# Fitting a nanobody to an anti-sigma-factor antagonist

An arginine sits in a loop between helices of the Anaeromyxobacter anti-sigma-factor antagonist, its long, charged side chain next to a patch of leucines. This site was the target for a nanobody, altered by a script one variant at a time. All structures and outcomes here were computed, and none was measured.

Target: MLHLRLEHRNGALVVTPLAARLDAESAVELRTLIAGQAVGRRRVVVSLEHVATMDGSALAALISILKSMDPGAELRLARASPSVRALLARTRLDALFPTFDDEAAALGG

Starting nanobody: QVQLVESGGGLVQPGGSLRLSCVDSRSNSNYLVDNWYRQAPGKERELVAALYIDGVTKYADSVKGRFTISRDNAKNTVYLQMRDLKPEDTAVYYCNLIDIADVDESPWGQGTQVTVSS

Numbering runs sequentially along each chain rather than following an antibody scheme.

## The central patch and the CDR2 edge

The first variant combined L32F, I98F and D104V. The binder's Leu32, in CDR1, had rested against the target's Leu59, Ala60, Ile63 and Thr91. In CDR3, Ile98 had touched Thr91, and Asp104 had formed a salt bridge with Arg90. Carrying all three, the nanobody was predicted to bind far more weakly than the starting design. No reliable pose emerged. Crowding by the rings or loss of the charge pair could be responsible, but the effects cannot be separated.

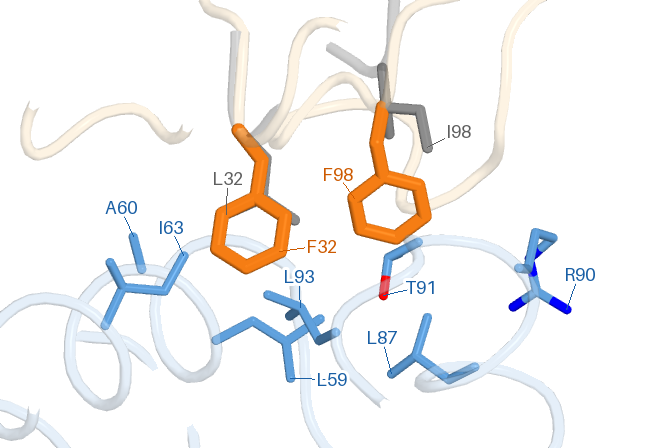
L32F and I98F laid onto the earlier pose near Leu59, Ile63 and Thr91, with old side chains gray, new ones orange and target residues blue. Here and below, any dashes link polar atoms that lie close in one sampled model; the text goes by what most predictions agree on, which may be fewer bonds.

V56Q replaced a CDR2 valine that grazed the target's Leu96. The computed verdict was weaker binding, and the model could not place the variant with confidence. A polar amide may be a poor neighbor for this greasy edge.

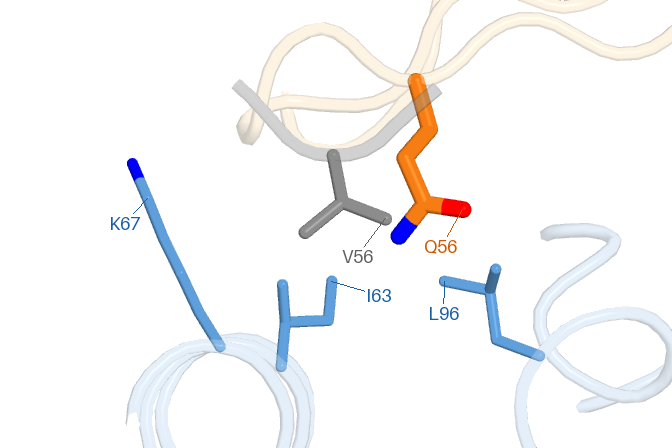
V56Q beside the target's Ile63, Lys67 and Leu96.

Next door, G55P changed a glycine with no consistent target contact. Predicted affinity roughly matched the running best, so the glycine stayed. Proline only brushed the target's Lys67, and the CDR2 turn apparently tolerated the stiffer residue.

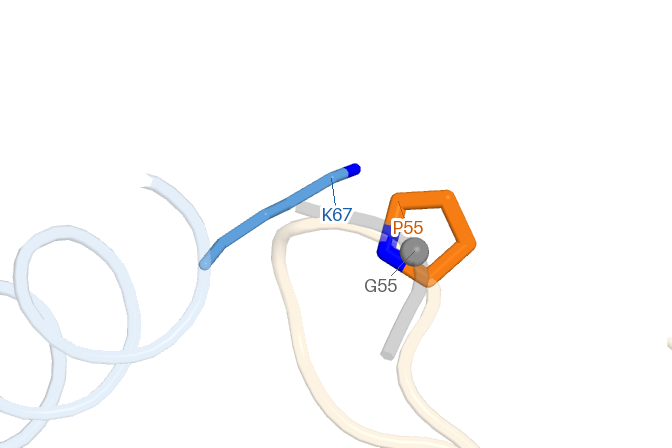
G55P near the target's Lys67.

D54E lengthened a CDR2 aspartate that lay against the target's Lys67 and hydrogen-bonded to it through its own backbone. The prediction was an improvement, making this the running best. Glutamate instead touched and hydrogen-bonded to Ser64, probably because its extra methylene gave it the reach. Elsewhere, the binder's Asn35 met Arg92, the loop arginine, while its Ile100 lost contact with Ser57.

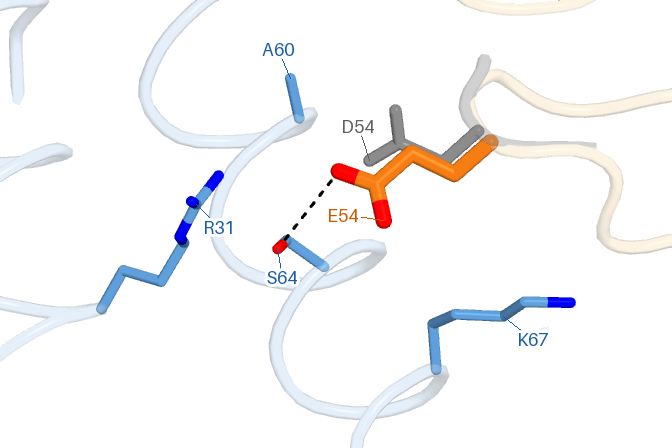
D54E with the target's Ala60, Ser64 and Lys67.

## CDR3 and the helix faces

I100F put a ring in place of the CDR3 isoleucine resting on the target's Gly56. It appeared to impair binding in the model. Phenylalanine still touched Gly56 but found no new partner, and the binder's Asn35 lost Arg92. Glycine leaves the helix backbone exposed, and a rigid ring may fit that surface less well than a branched chain.

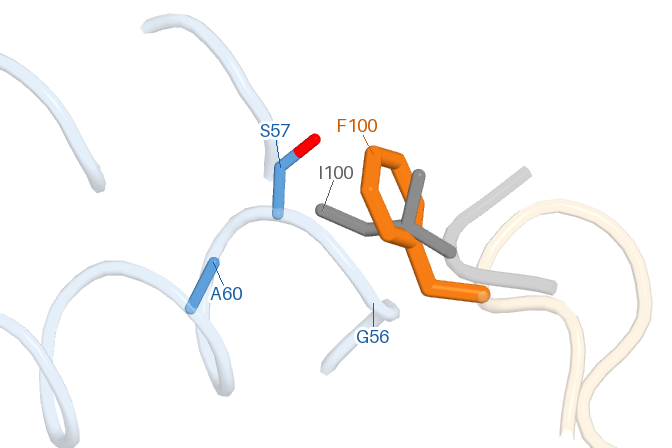
I100F facing the target's Gly56, Ser57 and Ala60.

I98V trimmed the isoleucine lying against the target's Thr91. With it, the nanobody was expected to bind about as well as the running best, which was kept. Valine only skimmed Arg90 and Thr91, suggesting that the original contact contributed little.

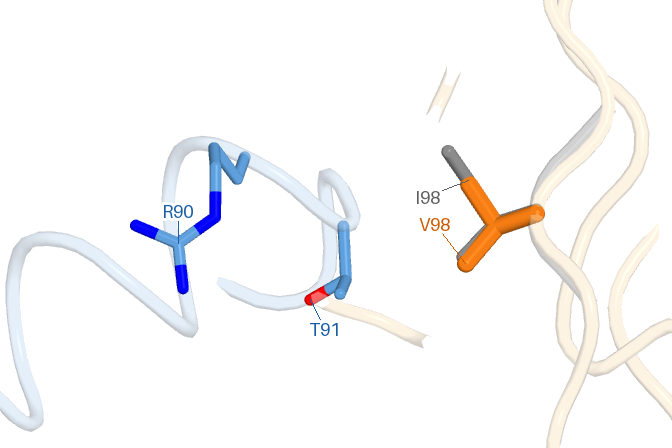
I98V beside the target's Arg90 and Thr91.

## Around the arginine loop

Y52A removed a CDR2 ring that touched the target's Ile63, Leu93 and Leu96, along with its hydrogen bond to the Arg92 backbone. Predicted binding held about steady, and tyrosine was retained. Alanine kept only Ile63, but other binder residues may have compensated: Val33 reached Leu93, Lys58 reached Leu96, and Asn35 hydrogen-bonded to the Thr91 backbone. Meanwhile, Leu32 and Val103 let go of Thr91.

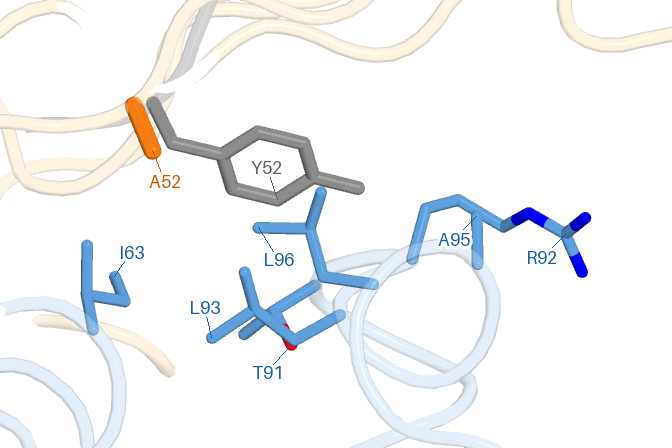
Y52A among the target's Ile63, Arg92, Leu93 and Leu96.

N28I, K58F and V103L came together, one in each CDR. Asn28 had no regular partner, Lys58 grazed the target's Ala95, and Val103 sat against Leu87 and Thr91. Computed affinity rose, and all three were carried forward. Ile28 still made no lasting contact, while Phe58 settled on Ala95. Leu103 added Asp55 and Gly56 to valine's partners and made a backbone hydrogen bond to Arg90.

The binder's Glu105 also met Arg90, although its Asp104 lost the salt bridge and its framework Tyr37 lost a hydrogen bond to Arg92. Broader nonpolar packing may have outweighed those losses, but no single substitution can take the credit.

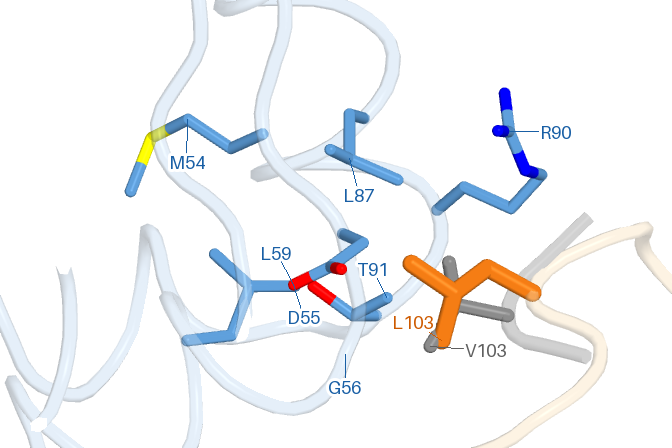
V103L with the target's Asp55, Gly56, Leu87, Arg90 and Thr91.

## Along the Ala60 and Ile63 surface

The next variant joined L32M, E54Y and I98A. Leu32 had touched the target's Leu59, Ala60 and Thr91, Glu54 had bonded to Ser64, and Ile98 had leaned on Thr91. The prediction was a decline from the running best. Tyr54 spread across Ala60, Ile63, Ser64 and Lys67, with a backbone hydrogen bond to Lys67 but no bond to Ser64. Met32 lay against Gly56 and Ala60, Ala98 had no stable contact, and Leu103 lost Asp55. The tyrosine's wider footprint may not have repaid the losses around it.

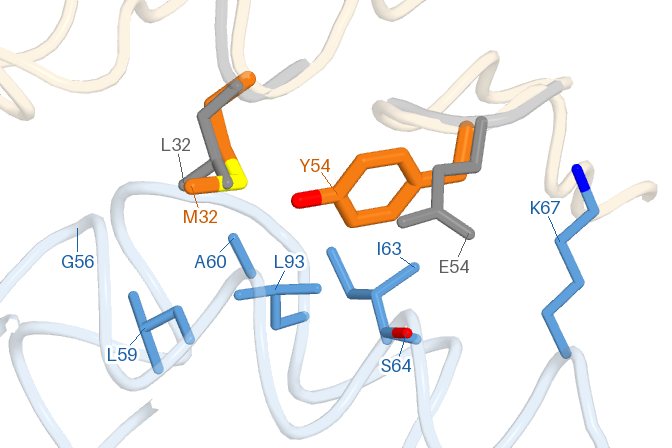
L32M and E54Y along the target's Gly56, Ala60, Ile63, Ser64 and Lys67.

L32P, Y52R and I53L altered that same leucine, the tyrosine bonded to the target's Arg92 backbone, and an isoleucine touching Ala60 and Ile63. Together they appeared to impair modelled binding severely, leaving no trustworthy pose. Proline could have distorted CDR1, or arginine could have brought charge into the leucine patch, but neither was tried alone.

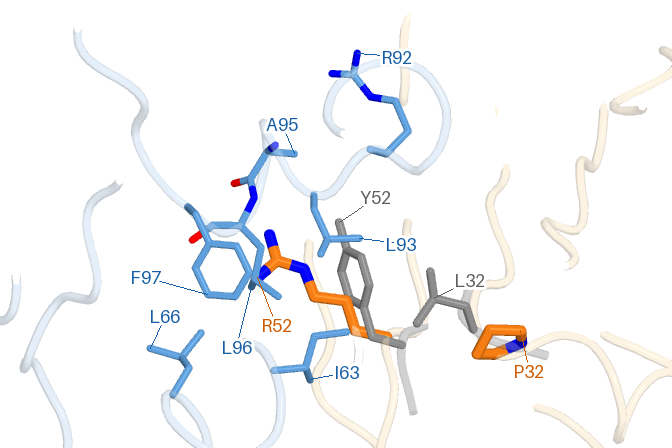
Y52R and L32P laid onto the earlier pose near the target's Ile63, Arg92, Leu93 and Leu96.

## CDR3 between Gly56 and Arg90

L103I moved the branch point of the side chain touching the target's Asp55, Gly56, Leu87 and Thr91. This nanobody was predicted to be a stronger binder and became the running best. Isoleucine gave up Thr91 but kept the other contacts and the backbone hydrogen bond to Arg90. The binder's Asp104 regained its salt bridge as Glu105 left Arg90. Branching closer to the backbone may have held CDR3 in a shape that suited this pairing.

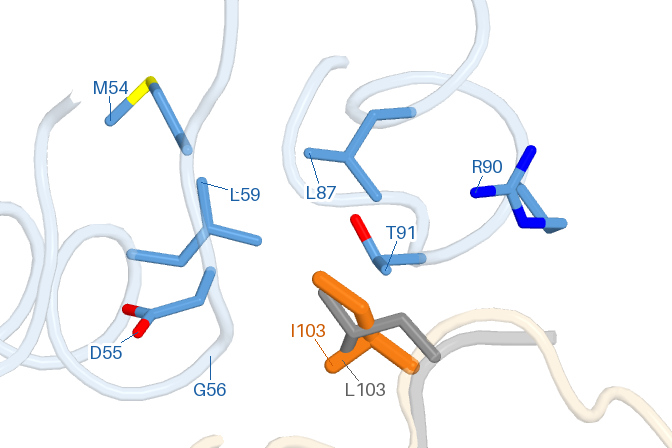
L103I with the target's Asp55, Gly56, Leu87, Arg90 and Thr91.

I100F was tried again on this background, where isoleucine still rested on the target's Gly56. The computed verdict was much weaker binding. The ring shifted to Ala60, and the binder's Ile103 lost both Asp55 and Gly56. Positions 100 and 103 shared the Gly56 surface, so extra bulk at one may have dislodged the other.

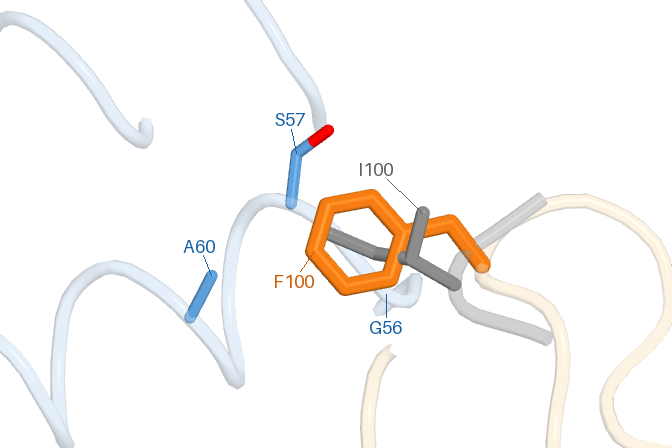
I100F near the target's Gly56, Ser57 and Ala60.

E105P replaced a CDR3 glutamate that now had no steady partner. Predicted affinity fell relative to the running best. Proline touched the target's Arg90 and the binder's Ile98 met Thr91, but Ile103 lost Gly56 and its backbone bond to Arg90. Proline's constrained backbone probably reshaped the loop.

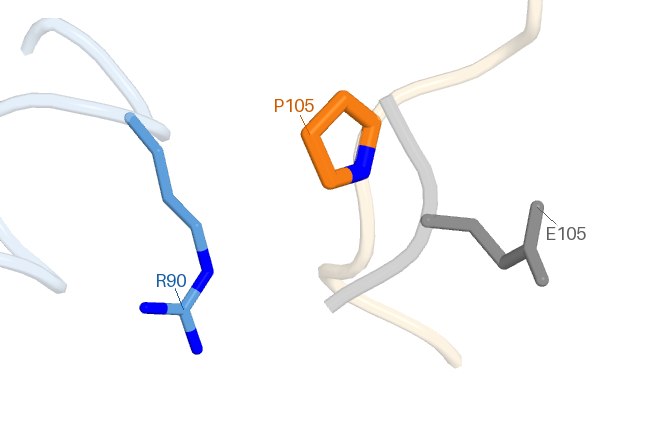
E105P beside the target's Arg90.

D104G removed the carboxylate paired with the target's Arg90. The model registered a decline in binding. Glycine hardly reached the arginine, and new contacts from the binder's Ile98 to Thr91 and Ile100 to Ala60 did not make up for it. The lost salt bridge is a likely cause, perhaps along with a floppier loop.

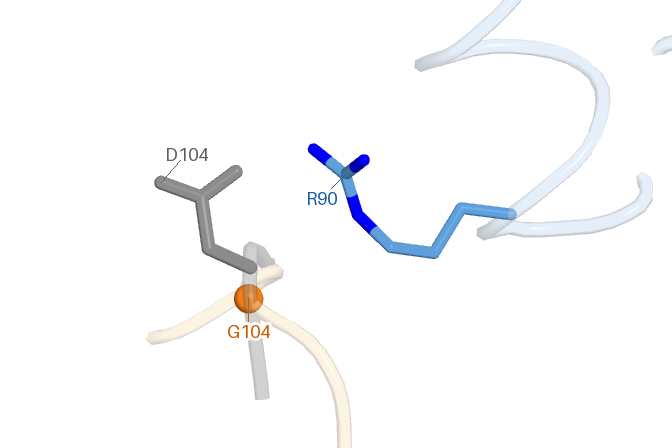
D104G next to the target's Arg90.

I100H offered the target's Gly56 a smaller, more polar ring than phenylalanine in place of isoleucine. It appeared to weaken predicted binding. Histidine kept the Gly56 contact and the binder's Ile98 gained Thr91, so the contacts do not explain the drop. It does fit the idea that flat rings suit this spot poorly.

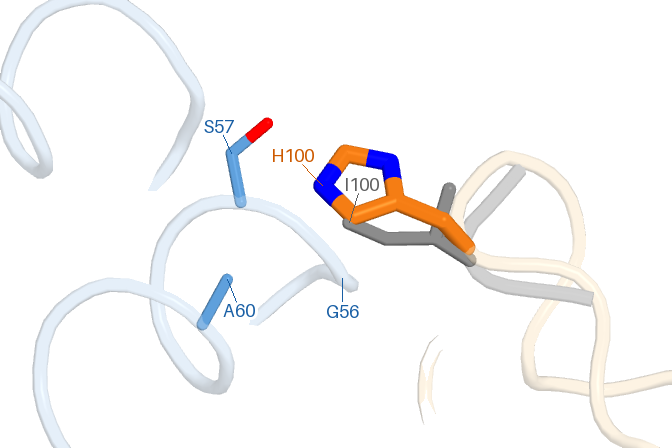
I100H facing the target's Gly56, Ser57 and Ala60.

## The patch around Leu93 and Leu96

Y52N replaced the tyrosine that touched the target's Ile63, Arg92, Leu93 and Leu96 and bonded to the Arg92 backbone. Carrying it, the nanobody was expected to bind far more weakly, and no dependable pose was found. Alanine had been tolerated on an earlier background, so lost bulk is an incomplete explanation. Burying a polar amide may cost more than leaving a gap, or the intervening substitutions may have made the ring more important.

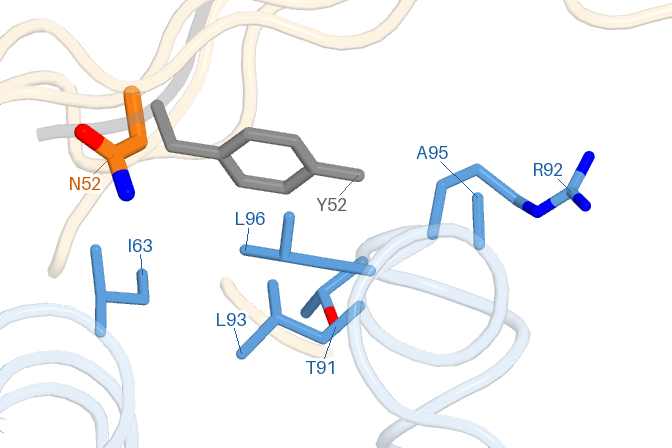
Y52N among the target's Ile63, Arg92, Leu93 and Leu96.

L32Y, V33A and Y52L changed that tyrosine together with Leu32, which touched the target's Leu59, Ala60, Thr91 and Leu93, and Val33, which grazed Thr91. Predicted binding worsened sharply, again without a settled pose. Leucine at 52 was nonpolar, so polarity there cannot be the reason. A ring at 32 may have crowded the center, though the substitutions cannot be judged separately.

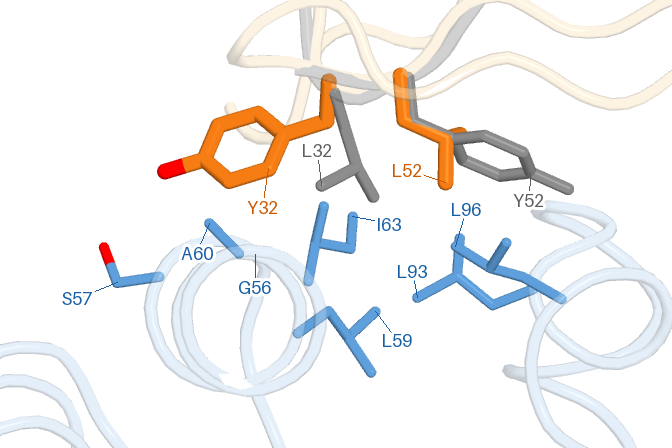
Y52L and L32Y laid onto the earlier pose near the target's Leu59, Ala60, Ile63, Leu93 and Leu96.

## The whole interface

The best design overall carried N28I, D54E, K58F and V103I, the last reached by way of leucine. It was predicted to bind far better than the start, with a confidently modelled interface.

Final nanobody: QVQLVESGGGLVQPGGSLRLSCVDSRSISNYLVDNWYRQAPGKERELVAALYIEGVTFYADSVKGRFTISRDNAKNTVYLQMRDLKPEDTAVYYCNLIDIADIDESPWGQGTQVTVSS

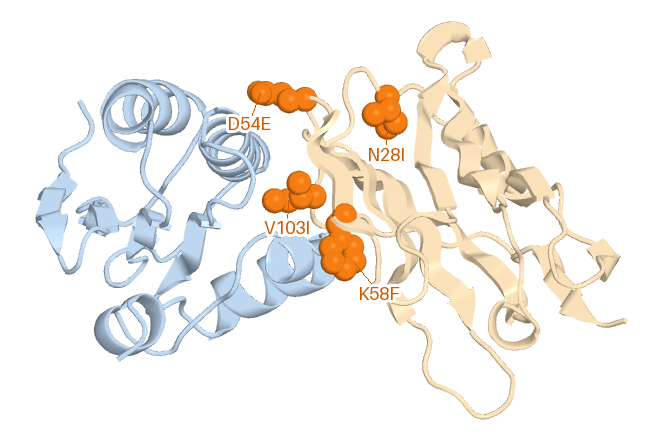
The final complex, with the target pale blue, the binder pale orange and side chains that differ from the start as orange spheres.

The predictions favor a largely nonpolar center with polar contacts at its edges. The binder's Leu32, Tyr52, Ile53 and Val56 covered the target's patch of Leu59, Ala60, Ile63, Leu93 and Leu96. Phe58 rested on Ala95, while Asn35, Tyr37 and Leu47 flanked Arg92. At binder position 54, the models favor glutamate over aspartate, reaching Ser64. In CDR3, they favor isoleucines at 100 and 103 against Gly56, with 103 also meeting Leu87, and an aspartate at 104 paired with Arg90.

The predictions argue against rings at binder position 100, polar amides at 52 and 56, glycine at 104 and proline at 105. Leucine looks the safer choice at 32, although its replacements were only tried in combinations. Proline at 55, valine at 98 and alanine at 52 were each tolerated where tested, without a predicted gain.